A leucine in a short loop between a helix and the rest of the fold is the most distinctive residue of this site on the PhiH1 repressor-like protein. A threonine and a glycine come just before it, with several glutamates nearby. The binder is a nanobody, numbered sequentially along its chain rather than by an antibody scheme. Nothing here is measured in the lab: every structure and every effect is computed.

The target sequence: MRKPGDWMQNPTDERILEVLNTGLELGPSTIARNIDRHRTGVSRRLSVLTDYGLAKQVDDGYYAITDLGEQYLEGELDASELDESANGH

The starting nanobody: QVQLQESGGGLVQAGGSLRLSCAASGTILRDYSMGWYRQAPGKQREWVAGISKNGYPVYADFVKGRFTISRDNAKNTVFLQMNSLKPEDTAVYYCNRASYRGSDDLFPWGKGTQVTVSS

Here is the predicted structure of the unmutated complex.
């Protein structure tokens, strides 16, 4: 069972991670179309997911899932225990 | 030794449908996210669709709504249902692990299956 944090906005955050869990490196526009969301909203959630370590930016404008993101989707990670990237907090 | 065999291509009129299959030997496809790619003459191979290990599909912008990727892990096979085909869909179609930017993790490419859409 997945263990979301209060900082997450589901189902959108999980849908983003499911798209990236294909192993593809994708931009916000492609992700947004595949989950039926607005691009601007997806961009904001990608930034938050990256700050909490569930996604990562791999090139200008492209994102991939991290090992932590995979663990979250498999119910092996409690996302409520995650913190934002340290230096900005 | 991993081998991928694509099939199901052919000649169809615009608006027609085809169902592609990708059978694998030498590996268990259940362990991988898989994708379909295509290459038209004189163009680079481009990603078409992907499907996660759990069956979650993702499509390139140009094909969503017309194509459906699926998998049957018991048959070690991935499929691409192509509807509403257009002449610009003419290409050789290949399956492989899902990868947008290329990876050392890709399987050896199969021969592909030719799809030709007449106007």

At the start, the nanobody's framework Trp47 and CDR3 Ala98 lie against that leucine, Leu24, while Ser33 in CDR1 and Ser52 and Val58 in CDR2 gather around the target's Thr22. Framework Asp61 forms a salt bridge with the target's Arg33, and Arg101 in CDR3 pairs with the target's Glu25 and Asp59.

## Variant 1: Tyr56Phe

Should Tyr56Phe be adopted, the target is predicted to be held about as tightly as before. This CDR2 ring rests on the target's Glu18 and Val19 with or without its hydroxyl, which therefore looks dispensable. Some packing by the binder's Ala98 and Arg101 is lost at no evident cost. The starting design stays.

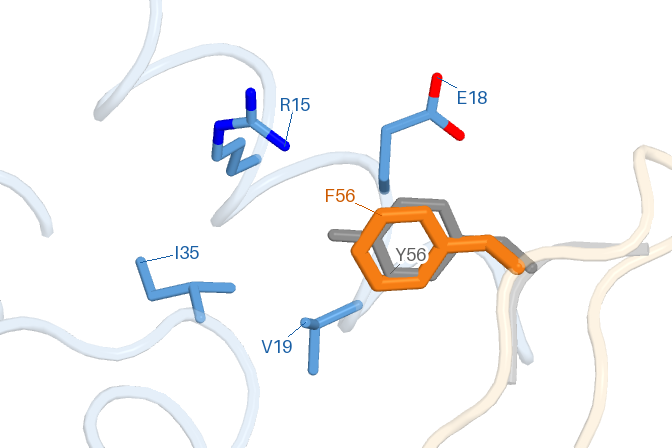
Tyr56Phe beside the target's Arg15, Glu18, Val19 and Ile35, with the old side chain gray, the new one orange and target residues blue. Dashes in these pictures mark polar contacts in a single prediction; the text follows the consensus of the predictions, so the two can differ.

## Variant 2: Tyr56Phe and Tyr100Pro

The binder with Tyr56Phe and Tyr100Pro should, by prediction, bind more avidly than the starting design. Phe56 keeps the same contacts. In CDR3, Tyr100 only grazes the target's Leu24 and Glu25, whereas proline settles against Glu25, and the binder's Arg101 again loses some packing. Since Phe56 alone is neutral, the proline probably makes the difference, perhaps by stiffening the loop. Both mutations are carried forward.

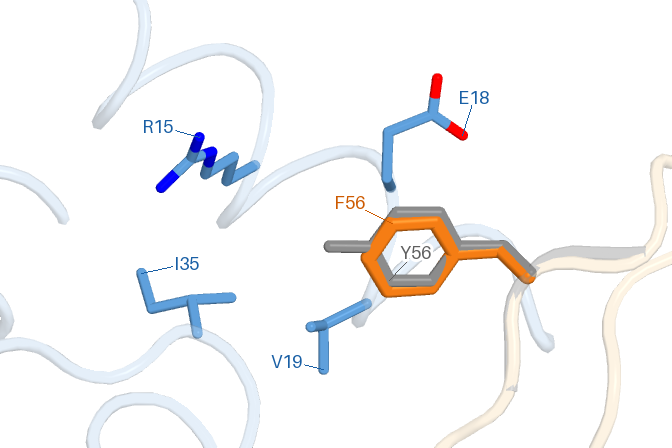
Tyr56Phe in this variant, with the target's Arg15, Glu18, Val19 and Ile35.

## Variant 3: Tyr59Trp and Ser99Asp

Between the Tyr59Trp, Ser99Asp variant and the best design so far, the better predicted binder is the latter, by a wide margin. Trp59 in CDR2 keeps the backbone hydrogen bond to the target's Asn34 and adds packing there, while Asp99 in CDR3 hardly reaches the target's Gly23. These contacts don't explain the drop. An extra negative charge near the target's glutamates may hurt, but neither mutation can be singled out.

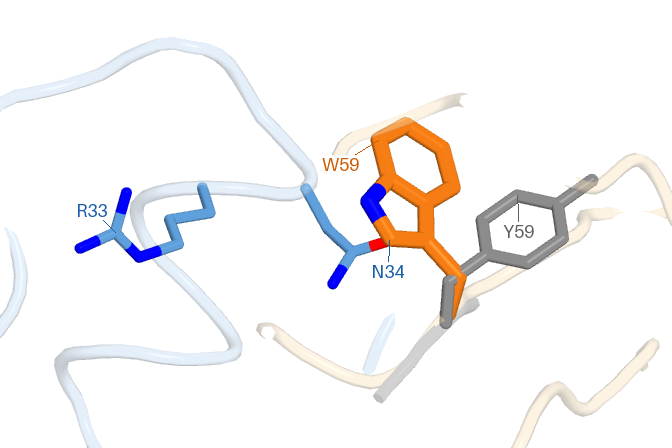
Tyr59Trp with the target's Arg33 and Asn34.

## Variant 4: Tyr59Gly

If Tyr59Gly goes ahead, the best design so far is expected to remain the better binder. The hydrogen bond to the target's Asn34 survives, since it needs only the backbone. With no contact lost, I suspect the tyrosine supports the nanobody's own structure, which a flexible glycine would do poorly.

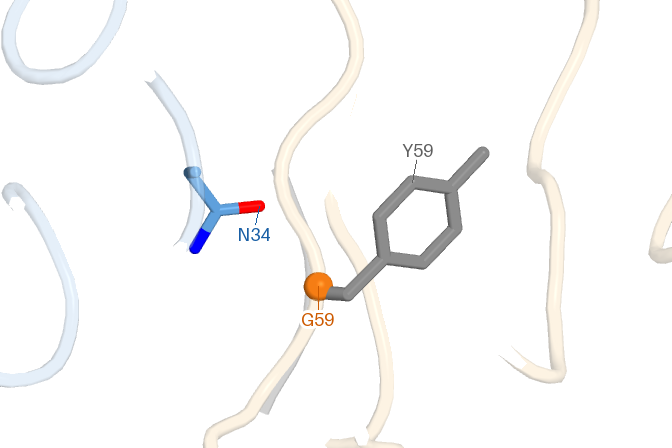
Tyr59Gly with the target's Asn34.

## Variant 5: Ala98Met

Ala98Met, in CDR3, greatly weakens predicted binding. Alanine touches only the target's Leu24, and methionine reaches Thr22 as well, but the binder's Trp47 loses the target's Leu26. The long side chain may fit awkwardly enough to disturb the packing next door.

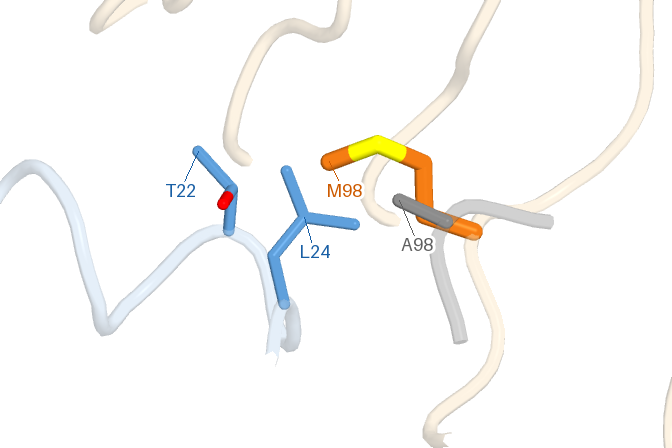
Ala98Met with the target's Thr22 and Leu24.

## Variant 6: Gly50Asn and Ser99Gly

Should Gly50Asn and Ser99Gly be adopted, the modelled hold on the target becomes far weaker. Asn50 in CDR2 packs against the target's Leu24 and hydrogen bonds to the Thr22 backbone, but the binder's Ser33 loses its own bond to that backbone and Ala98 leaves Leu24. Position 99 stays marginal. The asparagine may crowd its neighbours, or the glycine may loosen CDR3; the two can't be separated.

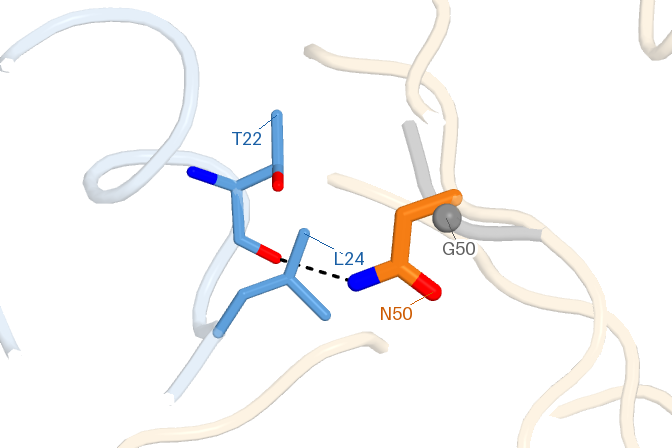
Gly50Asn with the target's Thr22 and Leu24.

## Variant 7: Arg101Ile

The binder with Arg101Ile is expected to bind about as avidly as the best design so far. Arginine forms salt bridges with the target's Glu25 and Asp59 and leans on its Tyr62. Isoleucine makes no lasting contact, though the binder's Ala98 now reaches the target's Thr22. Those ion pairs may be worth little because water competes for the charges. Arg101 stays.

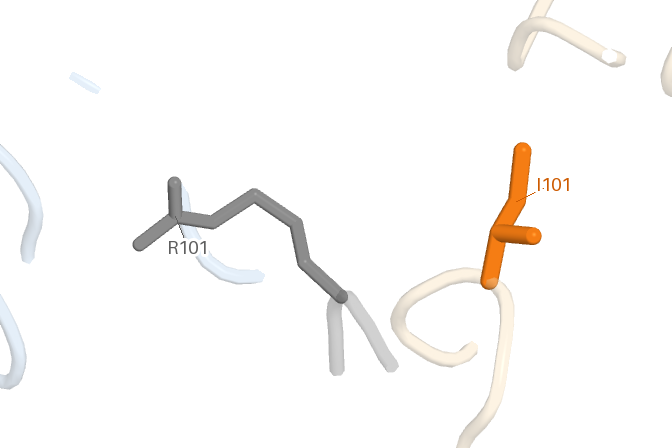
Arg101Ile, with the old binder laid onto the new pose and no target residue close enough to draw.

## Variant 8: Ala98Ile

Of the Ala98Ile variant and the best design so far, the better predicted binder is the variant. Isoleucine spans the target's Thr22, Gly23 and Leu24, where alanine meets only Leu24. The binder's Val58 also gains Leu24, and the Arg101 backbone gains a hydrogen bond to the target's Glu25, although Pro100 stops packing there. Shorter than methionine and branched near the backbone, isoleucine seems to fill the space without displacing Trp47. It is carried forward.

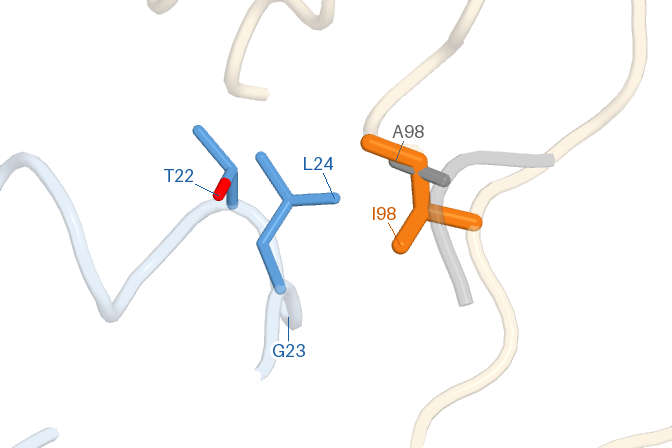
Ala98Ile with the target's Thr22, Gly23 and Leu24.

## Variant 9: Ser33His and Val58Leu

If Ser33His and Val58Leu go ahead, the best design so far is predicted to be much the better binder. His33 lacks serine's hydrogen bond to the target's Thr22 backbone, Leu58 loses the target's Leu24, and the pose shifts. The binder's Ser52 and Phe56 both come off the target, and new Arg101 contacts don't compensate. Two larger side chains around Thr22 probably leave too little room.

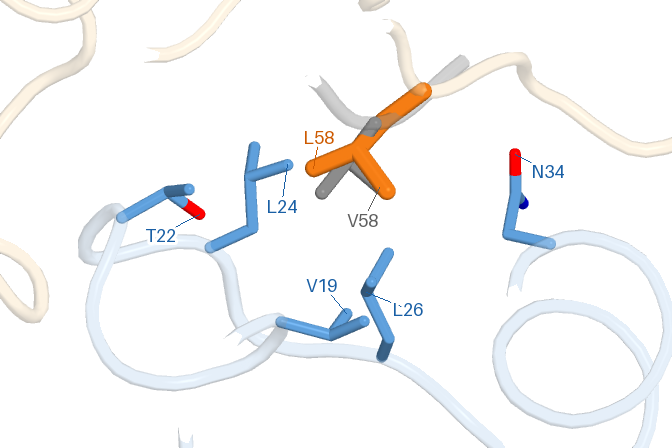
Val58Leu with the target's Val19, Thr22, Leu24, Leu26 and Asn34.

## Variant 10: Ser52Ala and Ile98Leu

Ser52Ala with Ile98Leu weakens computed binding. Ala52 still touches the target's Thr22, but Leu98 misses Gly23. The binder's Val58 and Arg101 give up the contacts that arrived with isoleucine, while Asn54 gains a hydrogen bond to the target's Glu18 and Pro100 returns to Glu25. The branch position at residue 98 may matter, though the lost serine hydroxyl could also contribute.

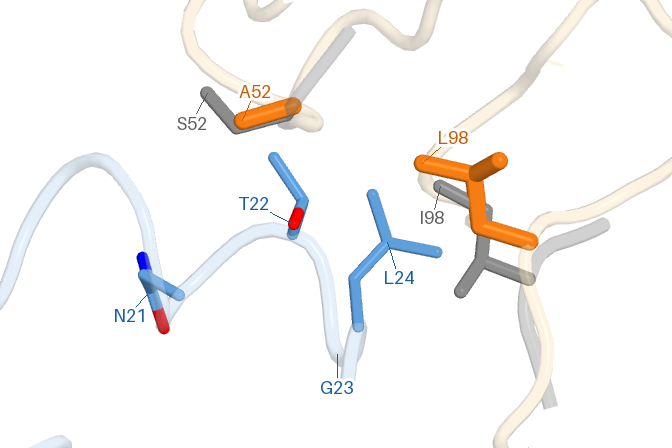
Ile98Leu and Ser52Ala with the target's Asn21, Thr22, Gly23 and Leu24.

## Variant 11: Asn54Trp and Ile98Val

Should Asn54Trp and Ile98Val be adopted, the target is expected to be held more weakly. Trp54, at the edge of the interface in CDR2, merely brushes the target's Asn21 and Glu74. Val98, one carbon shorter than isoleucine, keeps the target's Gly23 and Leu24 but loses Thr22. That gap is a plausible cause, although the tryptophan can't be ruled out.

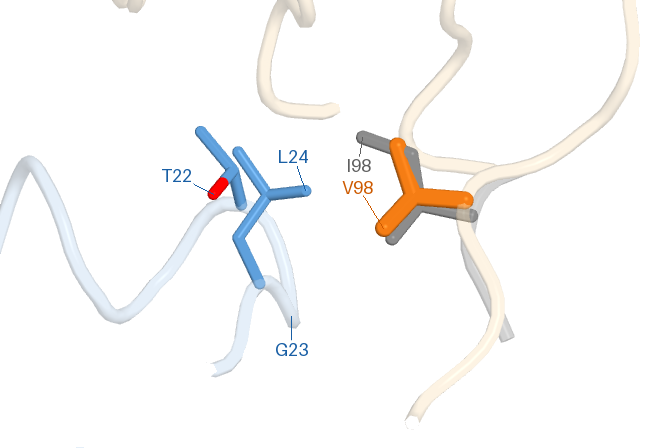
Ile98Val with the target's Thr22, Gly23 and Leu24.

## Variant 12: Ser99Ile and Leu106Val

The binder with Ser99Ile and Leu106Val should bind, in the model, about as avidly as the best design so far. Neither CDR3 position has a stable target contact beforehand, and afterwards Ile99 only skims the target's Gly23. That fits the lack of effect, and neither mutation is kept.

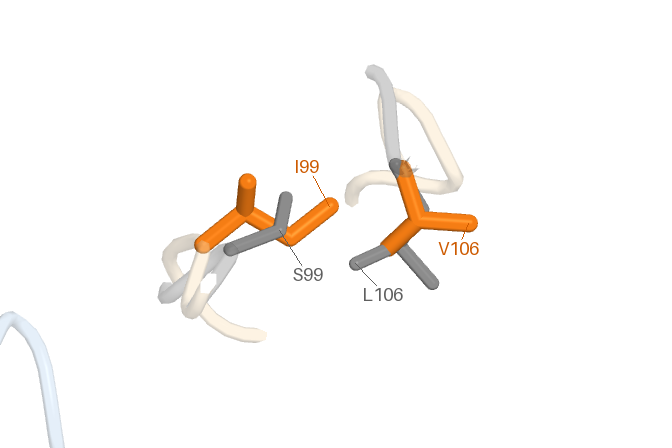
Ser99Ile and Leu106Val, with no target residue close enough to draw.

## Variant 13: Ile98Asn

Between the Ile98Asn variant and the best design so far, prediction favors the latter by far. Asparagine hydrogen bonds to the target's Thr22 backbone and still meets Leu24, but gives up packing on Thr22 and Gly23. The binder's Trp47 also loses the target's Leu26, and Val58 loses Leu24. One hydrogen bond apparently can't pay for putting an amide into this nonpolar cluster.

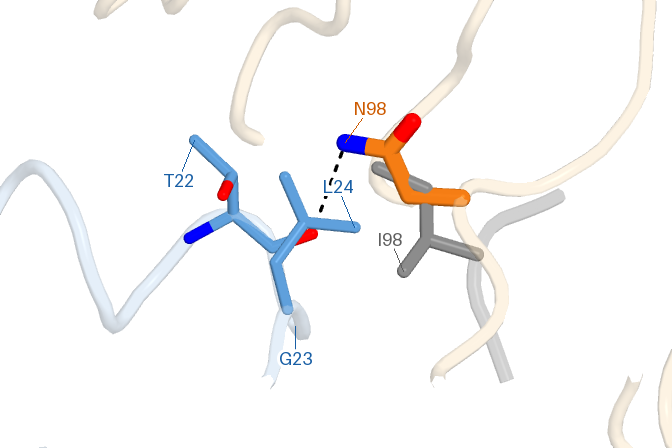
Ile98Asn with the target's Thr22, Gly23 and Leu24.

## Variant 14: Val58Leu

If Val58Leu goes ahead alone, the best design so far remains far ahead in predicted binding. Leucine touches the same target residues as valine (Val19, Thr22, Leu24 and Asn34), yet the binder's Ser52 loses Thr22. I infer a snug fit in which one extra carbon pushes the surfaces apart. This mutation could by itself account for the drop seen with Ser33His.

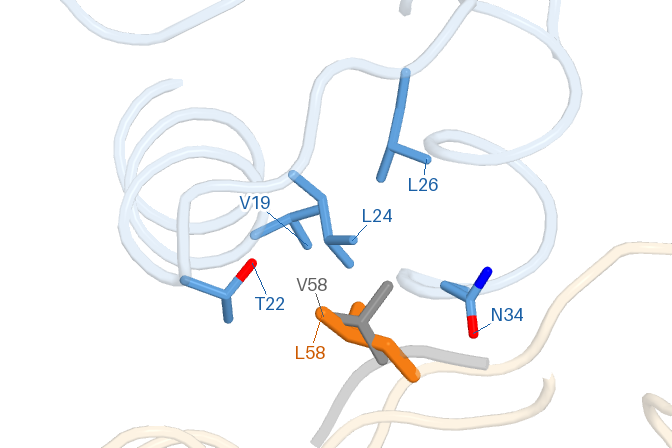
Val58Leu with the target's Val19, Thr22, Leu24, Leu26 and Asn34.

## Variant 15: Phe56Ile

Phe56Ile leaves predicted binding about as it is. Isoleucine still lies on the target's Glu18 but no longer reaches Val19. With tyrosine, phenylalanine and isoleucine all comparable, this spot doesn't seem to require a ring. Phe56 stays.

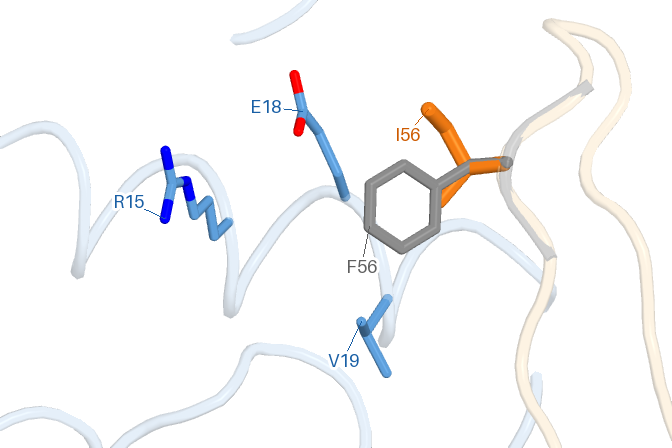
Phe56Ile with the target's Arg15, Glu18 and Val19.

## Variant 16: Asn54Ser

Should Asn54Ser be adopted, the computed hold on the target is about equally tight. Asparagine just grazes the target's Glu74 and serine just grazes its Glu18, so one small polar side chain seems as good as another on this rim. Asn54 stays.

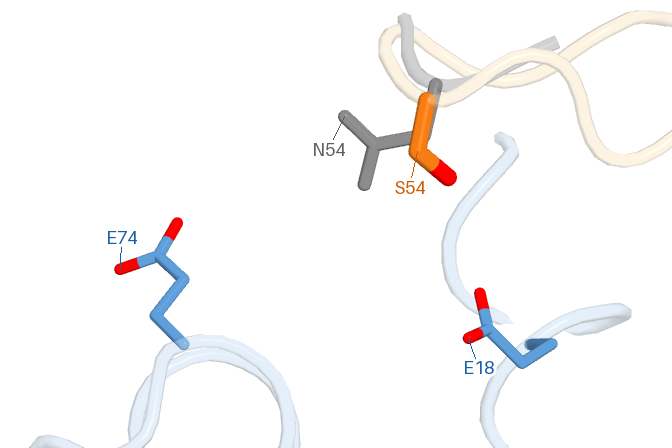
Asn54Ser with the target's Glu18 and Glu74.

## Variant 17: Ile51Phe

The binder with Ile51Phe is predicted to bind less avidly than the best design so far. Both side chains make only glancing contact with the target's Thr22, so the interface offers no explanation. This CDR2 position usually faces the nanobody's core, where a ring might distort the loop.

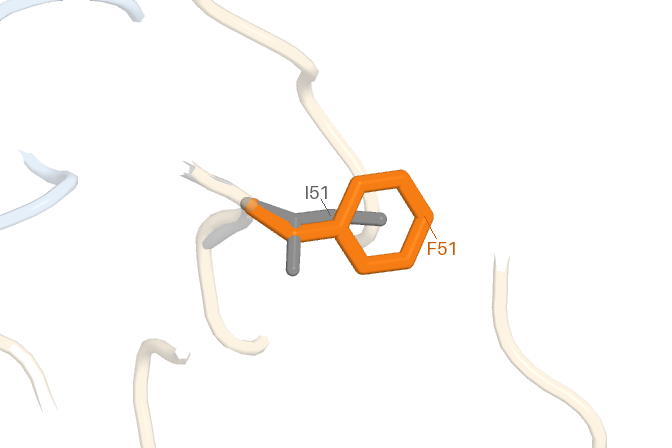
Ile51Phe, with no target residue close enough to draw.

## What the target wants

The best design overall is variant 8, carrying Tyr56Phe, Ala98Ile and Tyr100Pro. It is predicted to bind far better than the start, with a confidently modelled interface.

Its sequence: QVQLQESGGGLVQAGGSLRLSCAASGTILRDYSMGWYRQAPGKQREWVAGISKNGFPVYADFVKGRFTISRDNAKNTVFLQMNSLKPEDTAVYYCNRISPRGSDDLFPWGKGTQVTVSS

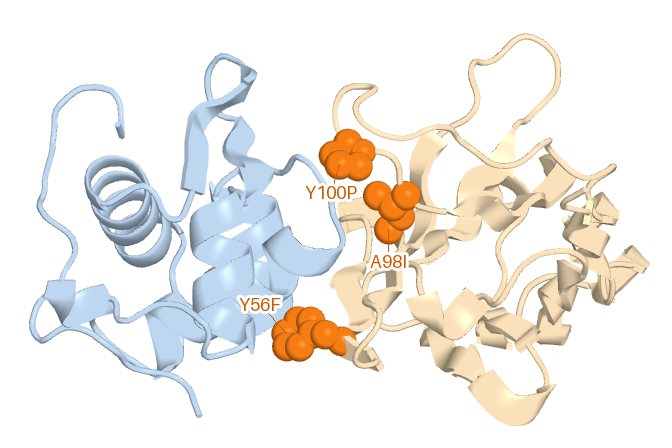
The whole final complex, with the target pale blue, the binder pale orange and side chains that differ from the start as orange spheres.

The predictions favor close, nonpolar packing around the target's Thr22, Gly23 and Leu24. The binder's Ile98 and Val58 supply it, alongside Trp47 on the target's Leu24 and Leu26. Shape appears to count for more than bulk: methionine or asparagine at binder position 98, and leucine at 58, are strongly disfavored.

They also favor leaving the binder's Ser33, Gly50 and Ser52 small, though these are only ever changed in pairs with other mutations, and keeping Ile51, Tyr59 and Pro100. The binder's Asp61 retains its salt bridge to the target's Arg33, but its value is untested. There is more freedom at the edges, where binder position 56 accepts several largely nonpolar side chains, 54 accepts serine, and the charge at 101 appears optional. The changes to avoid are those that gain a contact near the target's Thr22 while dislodging the binder residues already seated on that loop.